Interviewer: The target is the NlpE C-terminal OB domain-containing protein from Neisseria: MNFKNILAACCCVWLFGCAQDMNTASSAESDTATYPKSVLGLYTYGHEVSVFEPCGQSFAWWMSGAENVMQPLIAASTAWMDKKQQPYQPVLARLVVGKPVKATEGFPADYDGAVTVEKIEALFADQQVCPANV

The starting nanobody is: QVQLVESGGGSVQPGESLRLSCQASGRLSDFIAIAWYRQAPGKQRELVARIRRDGLPRYGDSAWGRFTISRDNTRNTVYLQMTSLNVEDTAVYYCNGHAAGALVDEDTDLYWGRGTQVTVSS

Co-folded model of the target and the binder:
Amino acid sequence: MNFKNILAACCCVWLFGCAQDMNTASSAESDTATYPKSVLGLYTYGHEVSVFEPCGQSFAWWMSGAENVMQPLIAASTAWMDKKQQPYQPVLARLVVGKPVKATEGFPADYDGAVTVEKIEALFADQQVCPANV
Amino acid sequence: QVQLVESGGGSVQPGESLRLSCQASGRLSDFIAIAWYRQAPGKQRELVARIRRDGLPRYGDSAWGRFTISRDNTRNTVYLQMTSLNVEDTAVYYCNGHAAGALVDEDTDLYWGRGTQVTVSS
Repeated sequence: MNFKNILAACCCVWLFGCAQDMNTASSAESDTATYPKSVLGLYTYGHEVSVFEPCGQSFAWWMSGAENVMQPLIAASTAWMDKKQQPYQPVLARLVVGKPVKATEGFPADYDGAVTVEKIEALFADQQVCPANV
Repeated sequence: QVQLVESGGGSVQPGESLRLSCQASGRLSDFIAIAWYRQAPGKQRELVARIRRDGLPRYGDSAWGRFTISRDNTRNTVYLQMTSLNVEDTAVYYCNGHAAGALVDEDTDLYWGRGTQVTVSS
């Protein structure tokens, strides 16, 4: 009686507690989460320009997004334009961006792709260059 | 088939200026960006400046405020105007072309010139 209960408990711990069936956890987890992702880069706003350039890369994205997310970025770029009296001034930011897509029309087609910014993680409004990736 | 040919390197004294040229064998507009990189002895290659097809310039940390990148589509050439040169600017300068590829978030279809030597010494 007690002997069988002990054996049953041990067996249940062995098989039913196995995380081996959680190998499908790969499907629940991560591979689809390549985007949205956090990216450090330079944002530039101006006439016919709304561009995000990830640091350390040659590719660049046309960027759009909700007004409340875009406005601080636009303001920081525009403040540099006013200060320097030169258009198209970059500002350093860490942004969460959605999956880039190929654009086939308009100004975005001159870039590697187009993204939507989802939020600002950090805006480095006093910096205009990517840090040396030490 | 694409080739990029650098010119304008040489030896100068500190405080002097140089202009580097990068001429594309095809149309310059076939690249969505052209960049200058440099590599000093014992150092990693670093971005100096990039100019995109729409004319948008970018500068690496070492070039900020002293160098100007520009493009001339009629001459099929990208220029790097370097001013206030110092000894730390001594390097081989490479032209790099970025052509549009299928991928939107990777550096593909990169083309490199052979480089031009810049030497700053008194």

How does it sit?

Designer: Every structure and every gain, loss or tie here is computed, not measured. Numbering runs sequentially along each chain. CDR2 arginines pair with target E53 and D110, while CDR3 lies against the target loops around S58 and P100.

Interviewer: I can only afford variants predicted to improve binding. Does V104P qualify?

Designer: It qualifies and becomes the running best. CDR3 proline keeps valine's backbone hydrogen bond to target W61 and packing on P100 and K102, trading D112 and G113 for V101. Its ring may steady the loop.

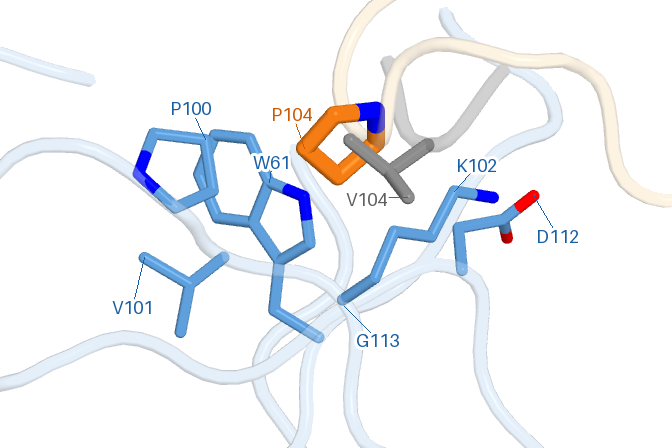
V104P near target W61, P100 and K102, with the old side chain gray, the new orange and target residues blue. The close-ups each come from a single predicted structure, whose polar contacts are dashed; the text goes by what most predictions agree on, which may be fewer bonds.

Interviewer: How is predicted binding affected by R52W with D54G?

Designer: Very positively, so both carry forward. In CDR2, tryptophan hydrogen-bonds to target E53 and adds F59 to arginine's packing on A60 and Y111. Glycine gives up aspartate's hydrogen bond to target Y111. A broad ring plausibly suits this aromatic patch, but either swap could be responsible.

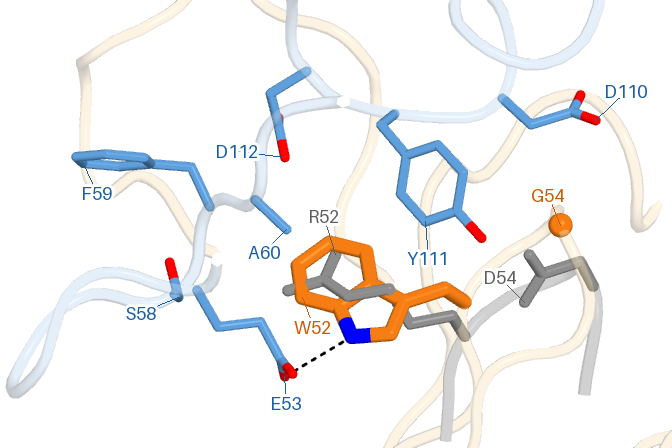
R52W and D54G near target E53, F59 and Y111.

Interviewer: Is W52R with D105E predicted to bind less well than the running best?

Designer: Yes, far less well. Arginine forms a salt bridge with target E53 but leaves F59. In CDR3, glutamate loses aspartate's hydrogen bonds to target S30 and Y35. Either loss could matter.

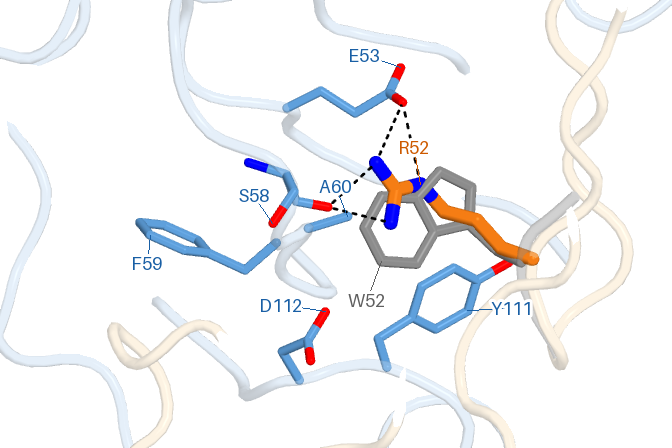
W52R near target E53, F59 and Y111.

Interviewer: Would you keep or drop R53Y with D105E?

Designer: Drop it; predicted binding suffers badly. Tyrosine still touches target D110 but loses arginine's salt bridge there and hydrogen bond to the A109 backbone. Glutamate pairs with target K37, apparently without compensating.

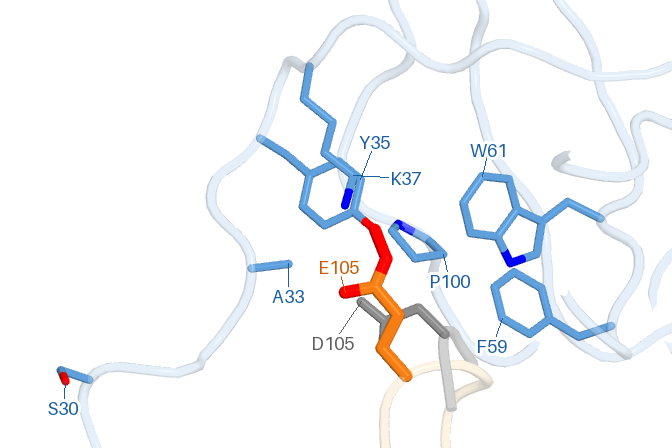
D105E near target Y35 and K37.

Interviewer: Could W52N with P104Y cost the binder some grip?

Designer: Yes, the modelled grip loosens sharply. Asparagine retains only target A60 of tryptophan's contacts, while tyrosine preserves most of proline's. I suspect the lost aromatic packing, though the swaps aren't separated.

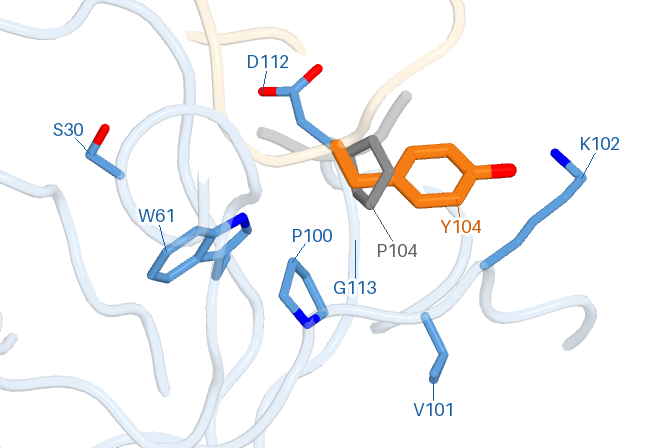
P104Y near target W61, P100 and K102.

Interviewer: Does L103N with D105E make a better binder than the running best?

Designer: No, they're predicted to be on par, and the running best stays. CDR3's L103 only grazes the target, and asparagine finds no lasting contact. Glutamate keeps the hydrogen bond to target Y35. That tolerance suggests its partner swaps drove the earlier losses.

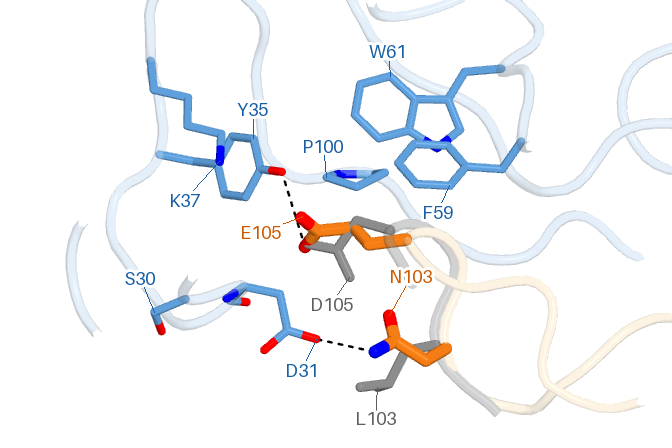
L103N and D105E near target S30, Y35 and P100.

Interviewer: Does R53E with G54V earn a place in my budget?

Designer: It doesn't; predicted binding falls steeply. Glutamate replaces the salt bridge to target D110 with a like charge, which probably repels. Valine also presses on D110, where glycine leaves room.

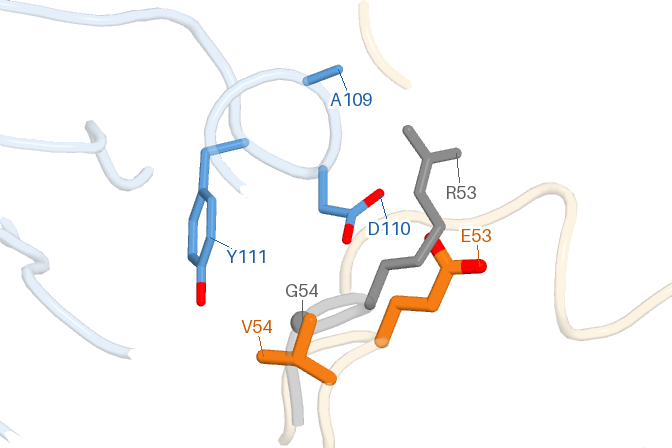
R53E and G54V near target A109, D110 and Y111.

Interviewer: What do I32W and R53H do to predicted binding?

Designer: They hurt it greatly. CDR1 isoleucine packs on target Y111, whereas the bulkier tryptophan only skims that loop. Histidine hydrogen-bonds to target D110 but loses the salt bridge and the A109 bond. Both may contribute.

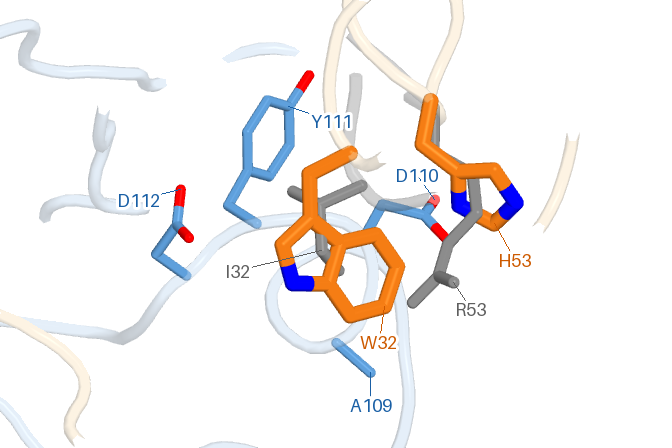
I32W and R53H near target D110 and Y111.

Interviewer: Does G55I with H98R bind less well than the running best?

Designer: Yes, less well in the prediction. CDR2 isoleucine reaches target V49, and CDR3 arginine upgrades histidine's hydrogen bond with target D112 to a salt bridge. But the binder shifts, losing hydrogen bonds to target E53 and K102, which may outweigh those gains.

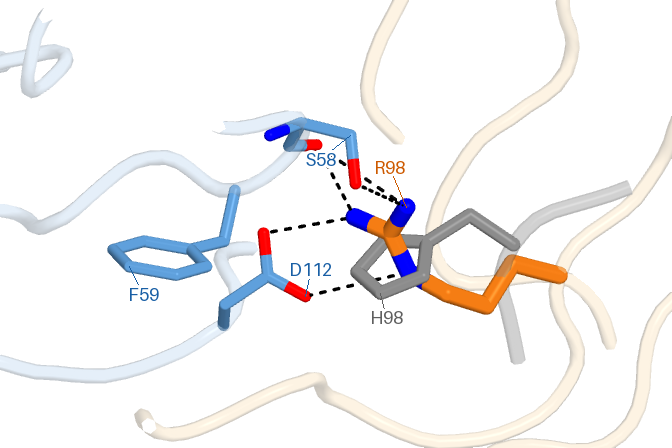
H98R near target S58, F59 and D112.

Interviewer: R53M with D105W: keep or drop?

Designer: Drop it; computed binding declines. Methionine still packs on target D110, and tryptophan on F59 and P100, but the polar links to A109, D110, S30 and Y35 vanish. Packing alone seems a poor substitute.

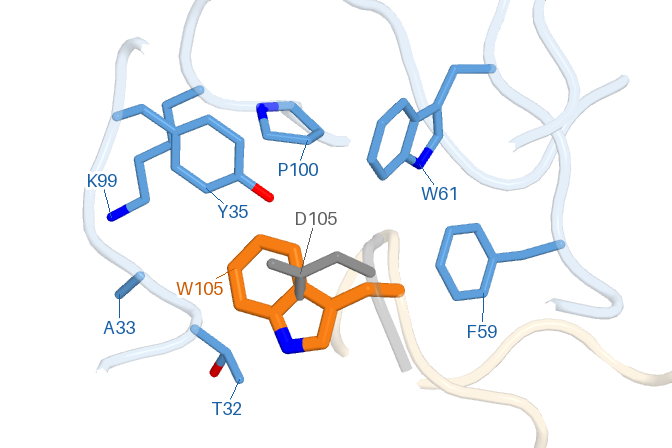
D105W near target Y35, F59 and P100.

Interviewer: Could I32R with D107N weaken the hold?

Designer: No, the predicted hold tightens, making this the running best. Arginine leaves target Y111 to form a salt bridge with D112, hydrogen-bond to S58 and pack on F59. CDR3 asparagine keeps aspartate's bonds to target S58 and adds Q57. Both swaps make the binder more positive, which may suit this acidic surface, although binder R53 loses its salt bridge.

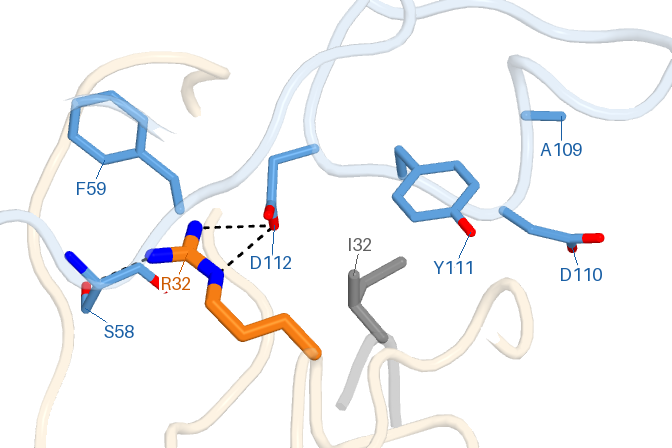
I32R near target S58, F59 and D112.

Interviewer: Is the version with W52R and A102E a better binder?

Designer: No, they come out level in the prediction, so neither swap carries forward. Arginine again loses target F59 and pairs with E53. CDR3 position 102 hardly meets target K102 as alanine or glutamate. Binder R32 now covers F59, perhaps making tryptophan less necessary.

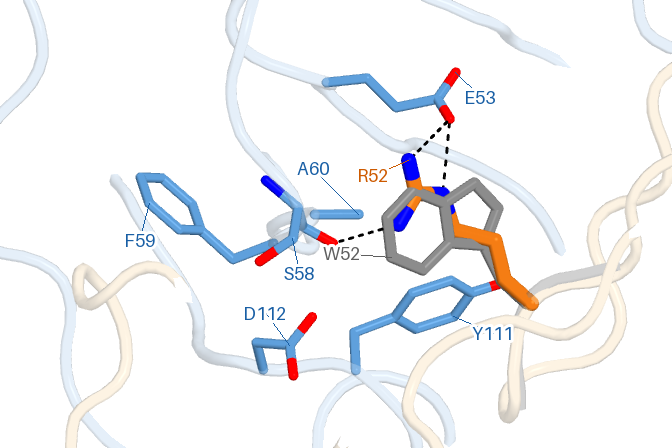
W52R near target E53, F59 and Y111.

Interviewer: Does G54H with D105W qualify for my budget?

Designer: It doesn't; predicted binding plunges. The binder can't be placed reliably, so new contacts can't explain it. Glycine's backbone bonds to target D110 and Y111 in the running best, and histidine might crowd that fit.

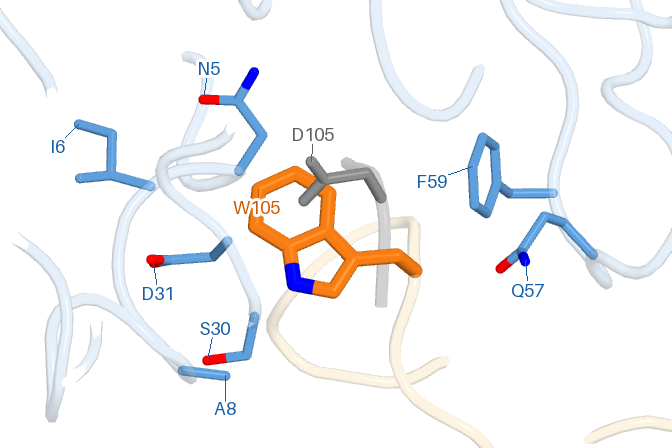
D105W near target S30, D31 and F59.

Interviewer: How does R32H affect predicted binding?

Designer: Negatively. Histidine keeps a hydrogen bond to target D112 but loses the salt bridge and the contacts with S58 and F59. This lone swap suggests that arginine's reach and charge matter here.

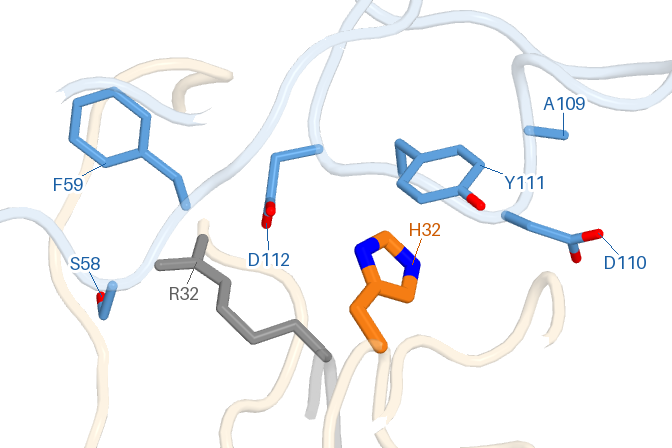
R32H near target S58, F59 and D112.

Interviewer: Is E106P with N107I expected to bind less well?

Designer: Yes, much less well. CDR3 position 106 is peripheral either way, but isoleucine cannot make asparagine's hydrogen bonds to target Q57 and S58, and the binder shifts. Proline might also distort the loop.

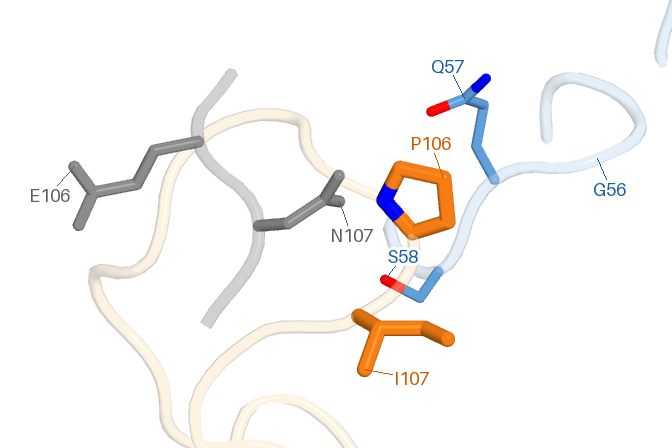
E106P and N107I near target Q57 and S58, with the old binder laid onto the new pose.

Interviewer: Which design is best overall?

Designer: The one carrying I32R, R52W, D54G, V104P and D107N, with a confidently modelled interface and far better predicted binding than the start: QVQLVESGGGSVQPGESLRLSCQASGRLSDFRAIAWYRQAPGKQRELVARIWRGGLPRYGDSAWGRFTISRDNTRNTVYLQMTSLNVEDTAVYYCNGHAAGALPDENTDLYWGRGTQVTVSS

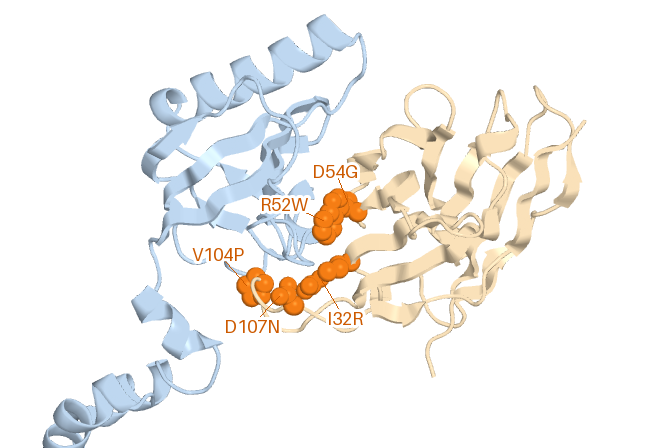
The final complex, target pale blue and binder pale orange, with side chains that differ from the start as orange spheres.

Interviewer: What does this target want from a binder?

Designer: The predictions favor arginines at binder 32 and 53, facing target D112 and the A109–D110 stretch, and glycine at 54, close against that loop. Tryptophan at 52 covers target F59, A60 and Y111, though arginine can tie in the later background, alongside A102E. Binder L56 and R58, never varied, contact target Y88 and E53.

In CDR3, they favor proline at 104 against target P100 to K102, an acidic residue at 105 for target Y35, and a small polar one at 107 for target Q57 and S58. Binder 102 and 103 look tolerant.

Most swaps come in pairs, so blame is uncertain, but the predictions argue against negative charge facing target D110, bulk at binder 54 or 55, and replacing hydrogen-bonding side chains with hydrophobic ones at 53, 105 or 107.